A tyrosine, set in a helix alongside several leucines, is the only aromatic side chain of the site considered here. It belongs to the target, a LAGLIDADG homing endonuclease from Bacillaceae, or possibly one domain of that protein. The binder is a nanobody. However reasonable they seem, all structures and binding effects described here are computed, not measured.

The target has the sequence: MTVNHSSVLSVKYFESYFKLVILSRNYDIEKAKEFVVQNFFKGNQMLYGVDTYQSFRSAYSKLLKKEK

The nanobody starts as: EVQLVESGGGLVKPGGSLRLSCAASGFTVSDYVMAWFRQAPGKEREFVSAISPGGITAYADSVKGRFTISRDNAKNSLYLQMNSLRAEDTAVYYCARIDFNGGVRTIRPKAYWGQGTLVTVSS

Modelled complex:
Amino acid sequence: MTVNHSSVLSVKYFESYFKLVILSRNYDIEKAKEFVVQNFFKGNQMLYGVDTYQSFRSAYSKLLKKEK
Amino acid sequence: EVQLVESGGGLVKPGGSLRLSCAASGFTVSDYVMAWFRQAPGKEREFVSAISPGGITAYADSVKGRFTISRDNAKNSLYLQMNSLRAEDTAVYYCARIDFNGGVRTIRPKAYWGQGTLVTVSS
């Protein structure tokens, strides 16, 4: 089995996930973050390991910085 | 110029199926979040489905399991397969490109809309 091949997609994956939650549910980013924790991570931030959770946090931070 | 042209709407009986198409020009469909919205008479436009550049999809609860969003990058087109149609699905359906321009603590998407295609589901 190859090592951790899904973690590269995780930042871009979670950026897309945030955007789709914001669009589909008309949430602000903070409510979208809560939604992802409850629905993707099932309330357990370590469900898919530390690297996946860090990718989620990085996506959140990147979306907060897009203000141009 | 961003242009979106919907087609495939029509009259169908409950339980029937339709496939909507959206031909896009002025941009590459796979680079953007693309979405379908609908507007029923006397109601505000509402979200139906979306697909991200990476292929992640989302659906309104009312259509989940019945509608499928897809795209064809070679034809630069977006599709909505609608099965098990119901009277409440009657609406003008709009294709949209969604641009996200977020401020601090707020992401507010901007949409580029097509002209719409009418779907009527009548018993």
């Amino acid at each position: 089995m190859t090592v951790n091949h899904s973690s590269v997609l995780s930042v871009k994956y979670f950026e897309s996930y945030f955007k789709l939650v914001i669009l589909s549910r008309n949430y602000d980013i903070e409510k979208a973050k809560e939604f992802v924790v409850q629905n993707f991570f099932k309330g357990n931030q370590m469900l898919y390991g530390v690297d996946t959770y860090q990718s989620f946090r990085s996506a959140y931070s990147k979306l907060l910085k897009k203000e141009k | 110029e961003v242009q979106l042209v919907e087609s495939g709407g029509g009259l169908v009986k409950p339980g029937g199926s339709l496939r909507l198409s959206c031909a896009a020009s002025g941009f590459t469909v796979s680079d953007y979040v693309m979405a379908w919205f609908r507007q029923a008479p006397g109601k505000e436009r509402e979200f139906v489905s979306a697909i991200s550049p990476g292929g992640i999809t989302a659906y309104a609860d009312s259509v989940k399991g019945r509608f499928t969003i897809s795209r064809d990058n070679a034809k630069n087109s977006l599709y909505l397969q609608m099965n098990s149609l119901r009277a409440e699905d009657t609406a003008v359906y709009y294709c949209a490109r969604i641009d996200f321009n977020g401020g601090v603590r707020t992401i507010r998407p901007k949409a580029y809309w097509g002209q719409g295609t009418l779907v009527t589901v009548s018993s």

Residues are numbered sequentially along each chain, not by an antibody convention. At the outset, target L20 is met by binder V33 of CDR1 and by S52, I56 and A58 of CDR2, while target L23 lies against framework residues F37 and F47 and against I98 of CDR3. Each design is compared with the parent sequence, meaning the best one found up to that point.

The first design carries V104→D in CDR3, where the valine rests against target E67. Computed binding goes up, and the replacement is kept. The aspartate only grazes target K65, so no firm new contact explains the gain. One possibility is that a valine is poorly suited to this highly charged end of the target.

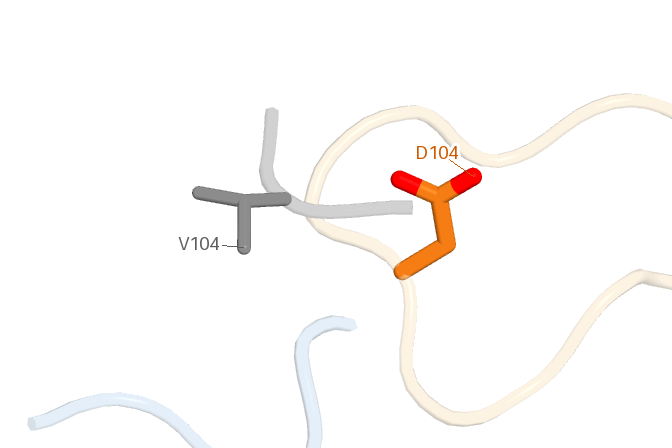
V104→D, with the old binder laid onto the new pose; close-ups show the old side chain in gray, the new in orange and target residues in blue, though none is near enough to draw here. Dashes in these pictures mark polar contacts in a single prediction; some don't hold up in repeat predictions, and the text doesn't count them.

In CDR2, A58→K replaces a small side chain that sits against target L20. The replacement is predicted to weaken binding, and alanine stays. No reliable model of the complex emerges, but a long, charged side chain is plausibly hard to accommodate where a methyl group meets a leucine.

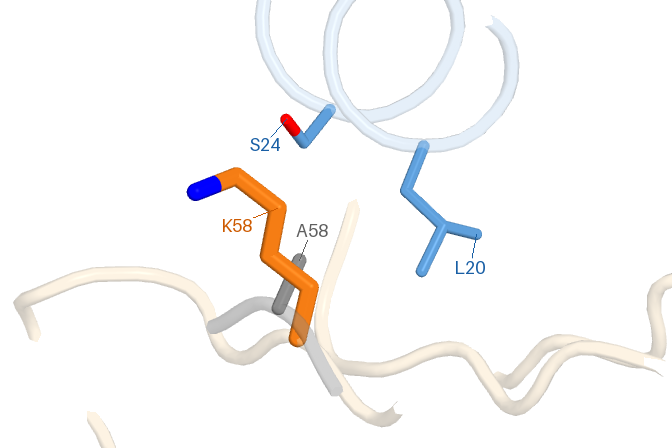
A58→K, shown with target L20 and S24.

Nearby, I56→L exchanges one isomer for another at a position touching target Y13 and L20. Predicted binding is improved, and leucine enters the parent sequence. It keeps both contacts and also reaches target S16 and Y17. Since size and hydrophobicity hardly differ, shape is the likely cause: branching one carbon farther from the backbone may fit this helical face better.

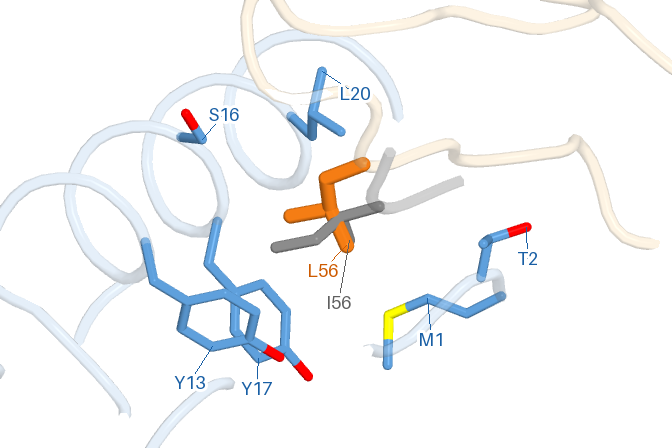
I56→L, with target residues including Y13, S16, Y17 and L20.

L56→A then shortens the leucine that lies across target Y13, S16, Y17 and L20. Computed binding goes down sharply, so leucine is retained. The alanine variant cannot be placed on the target with confidence. A methyl group presumably falls short of the helix, giving up nonpolar packing on which the interface depends.

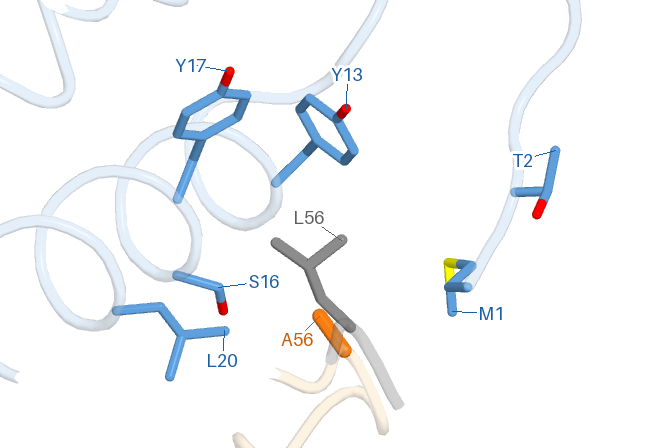
L56→A, with target residues including Y13, S16, Y17 and L20.

G102→S adds a side chain to a CDR3 glycine that initially made a backbone hydrogen bond with target E67, but in the parent sequence only brushes target K66. The replacement is computed to be favorable and is carried forward. Serine forms a hydrogen bond to the backbone of target L63. Backbone groups near a helix end often lack partners, and a small polar residue may anchor the loop by supplying one.

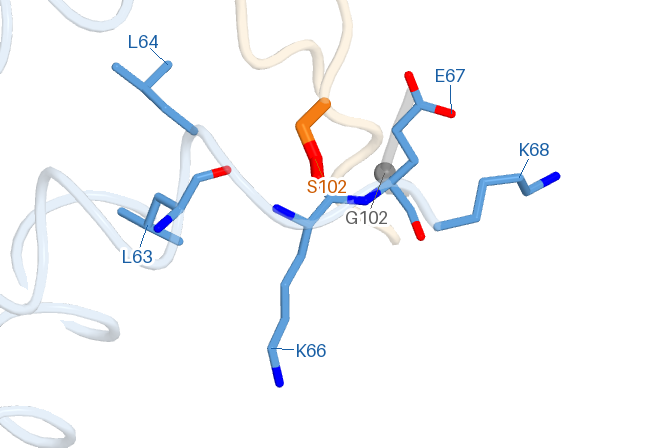
G102→S, beside target L63, L64, K66, E67 and K68.

In CDR1, A35→Y puts an aromatic ring in place of an alanine that makes marginal contact with target L23. Predicted binding is greatly reduced, and the design is set aside. Its binding geometry is uncertain, so the cause can only be inferred. Binder F37, F47 and I98 already gather around that leucine, and there is probably no room for a tyrosine.

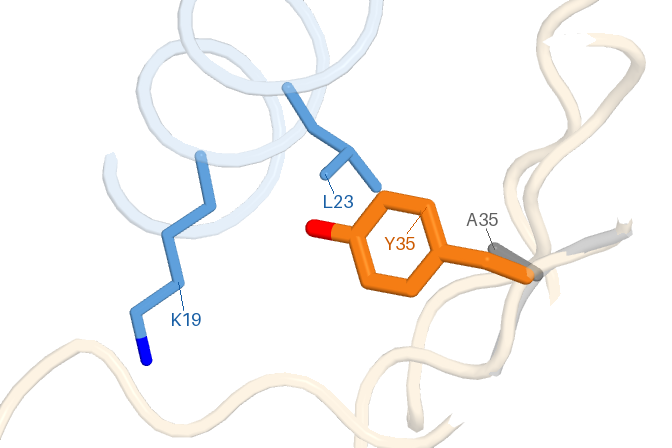
A35→Y, with the variant laid onto the earlier design's pose, near target K19 and L23.

G54→I alters a CDR2 glycine that has no consistent contact with the target. This design is superior by the score and becomes the parent sequence. The isoleucine lies against target K12, Y13 and S16, probably extending the buried surface along the helix. Its neighbors adjust as well: binder S52 gains a hydrogen bond to target S16 and packing against L20, while binder V33 and L56 lose their contact with L20. The benefit may owe something to this rearrangement too.

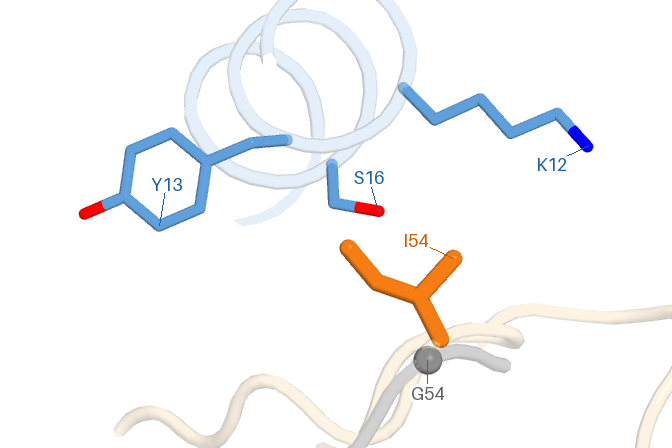
G54→I, shown with target K12, Y13 and S16.

At the base of CDR3, I98→L changes the branching of a side chain that contacts target L23. The replacement is computed to be unfavorable, and isoleucine remains. Leucine still meets L23, but binder P109 loses its packing against target I22 and L23. The isoleucine may therefore help to position the rest of the loop, and the exchange that helps at position 56 does not transfer here.

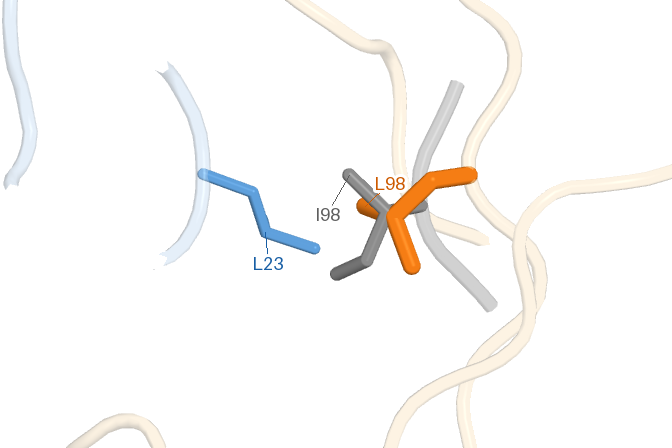
I98→L, next to target L23.

K110→R swaps one basic residue for another at a CDR3 position with no persistent target partner. Predicted binding is essentially unchanged, and the parent sequence keeps its lysine. Arginine finds no partner either, as might be expected when the same charge is kept outside the contact surface.

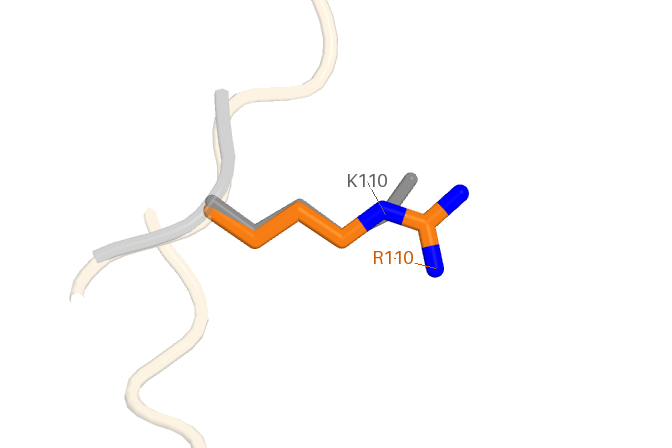
K110→R, with no target residue near enough to draw.

I107→T introduces a hydroxyl group where the CDR3 isoleucine nestles against target I29 and L63. Computed binding goes down, and the replacement is dropped. Threonine holds no stable contact with the target, and binder P109 parts from target L23, although binder S52 gains packing against target S16. Threonine shares isoleucine's branching but is probably too short and polar for this hydrophobic patch.

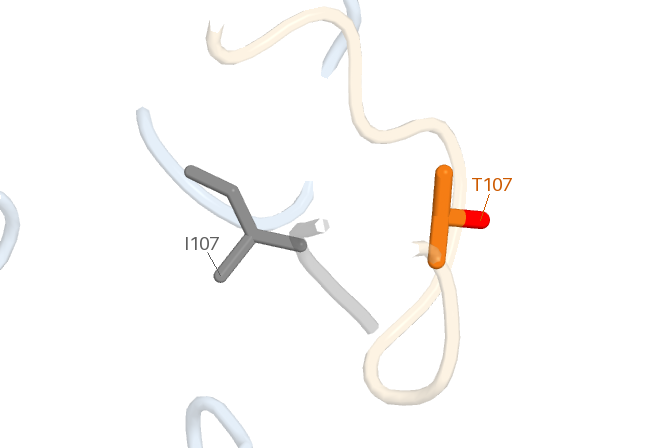
I107→T, with the old binder laid onto the new pose and no target residue close enough to show.

D104→P revisits the CDR3 aspartate, which by now has no regular contact with the target. Computed binding stays about level, so aspartate is kept. Proline likewise engages nothing on the target. That such different residues perform alike suggests that the earlier gain came from removing valine more than from adding a negative charge.

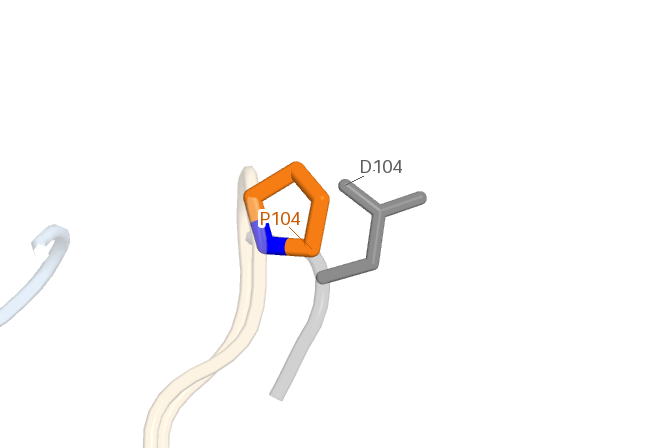
D104→P, with no target residue within drawing range.

With S102→E, a longer, acidic side chain replaces the serine that hydrogen-bonds to the backbone of target L63. The design is inferior by the score and is not adopted. Glutamate loses that bond and merely skims target K19. Binder V33, F100 and I107 lose contact with target K19, I22 and I29, respectively, although I107 picks up I22. Glutamate seems unable to serve as the short anchor, and the surrounding packing shifts.

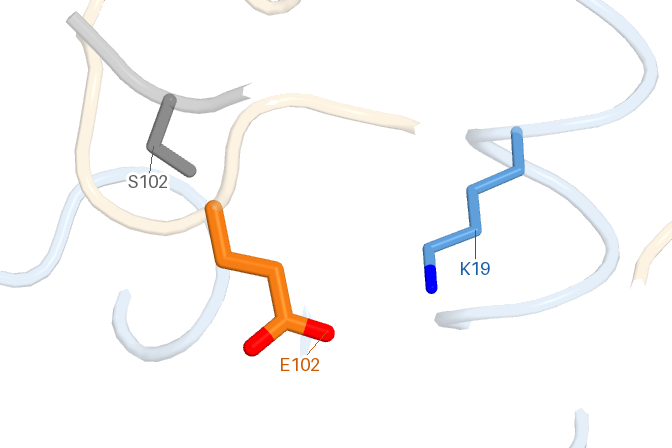
S102→E, with the old binder laid onto the new pose, near target K19.

In CDR2, T57→I replaces a threonine that lies at the fringe of target L20. There is no appreciable change in predicted binding, and threonine stays. Isoleucine touches L20 just as lightly, while binder L56 gains contact with that leucine and binder S52 loses it. Added hydrophobicity apparently offers little when the side chain hardly reaches the target.

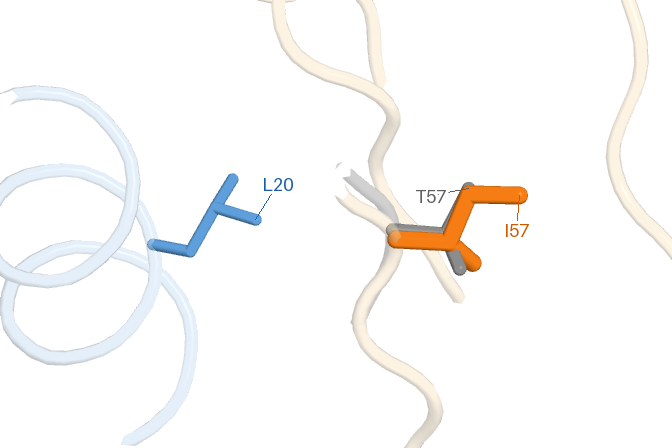
T57→I, shown with target L20.

I107→R places a long, basic side chain at the CDR3 position that contacts target I29 and L63. It is predicted to weaken binding, and isoleucine is retained. Arginine settles on no target residue, and binder P109 again loses target L23. A new hydrogen bond from binder R108 to target N26 evidently does not compensate. Together with the threonine result, this points to a need for nonpolar bulk at position 107.

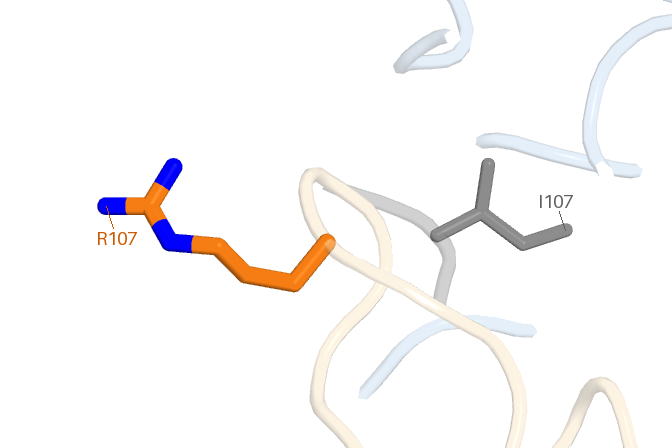
I107→R, with the old binder laid onto the new pose and no target residue near enough to draw.

I54→V removes one carbon from the CDR2 side chain lying against target K12, Y13 and S16. Predicted binding is about the same, and the parent sequence stands. Valine keeps only the contact with K12, while binder V33 regains target L20. These changes may offset each other, or a modest branched side chain may be all that the position needs.

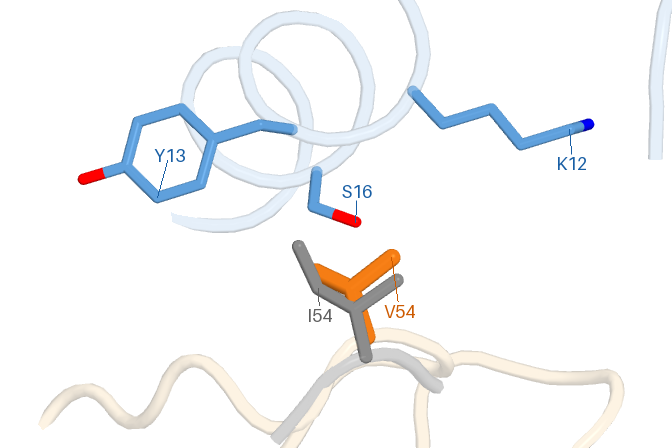
I54→V, beside target K12, Y13 and S16.

L56→K introduces a charge in place of the leucine, which in the parent sequence now contacts target Y13 and S16. Predicted binding is reduced, so leucine is kept. Lysine lies along target Y13, Y17 and L20, and binder P109 loses contact with target I22. Its methylene groups may supply some of the packing that alanine cannot, but its charged tip probably suits this largely nonpolar surface poorly.

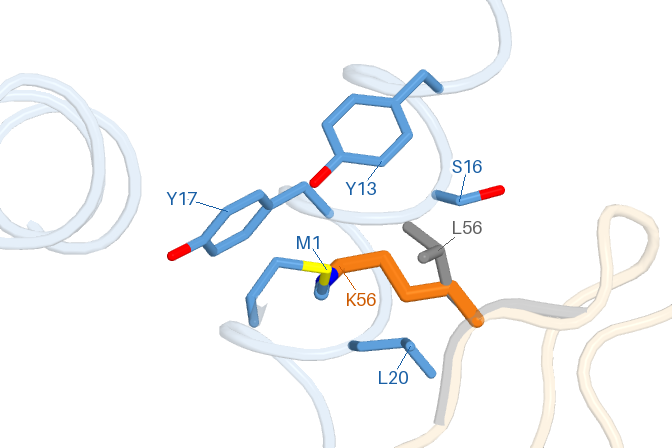
L56→K, with target residues including Y13, S16, Y17 and L20.

The best design overall is G54→I/I56→L/G102→S/V104→D. Its computed binding is far better than that of the starting nanobody, and its interface is predicted with moderate confidence.

Its sequence is: EVQLVESGGGLVKPGGSLRLSCAASGFTVSDYVMAWFRQAPGKEREFVSAISPIGLTAYADSVKGRFTISRDNAKNSLYLQMNSLRAEDTAVYYCARIDFNSGDRTIRPKAYWGQGTLVTVSS

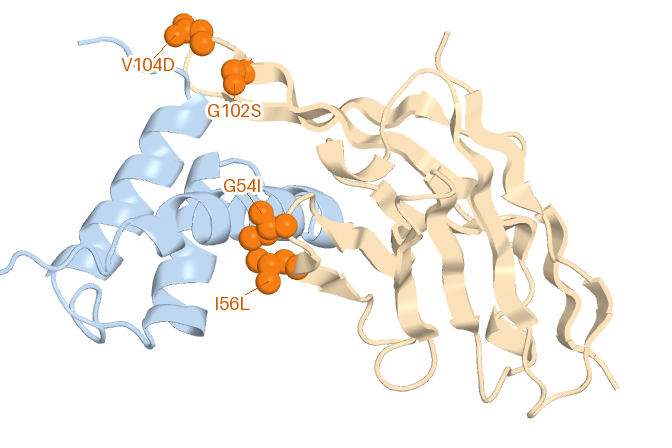
The whole final complex, with the target in pale blue, the binder in pale orange and the side chains that differ from the start as orange spheres.

For this target, the predictions favor closely fitted nonpolar side chains across the helical surface, supported by small hydrogen-bonding residues. Around target K12, Y13 and S16, they favor leucine at binder position 56 and isoleucine or valine at 54. Binder S52 hydrogen-bonds to target S16 and joins the small A58 against target L20. Target I22 and L23 are covered between them by binder F37, F47, I98, F100 and P109. Of these, only position 98 is varied, and there isoleucine is preferred to leucine. Farther along CDR3, the predictions favor isoleucine at 107 against target I29 and L63, and serine at 102 to bond with the L63 backbone.

The replacements at binder positions 57 and 110 make little computed difference, and 104 does about as well with proline as with aspartate, which is preferred to valine. The predictions argue against a bulky ring at 35, a shortened side chain at 56, a polar one at 107, and long, charged residues at 56, 58, 102 or 107.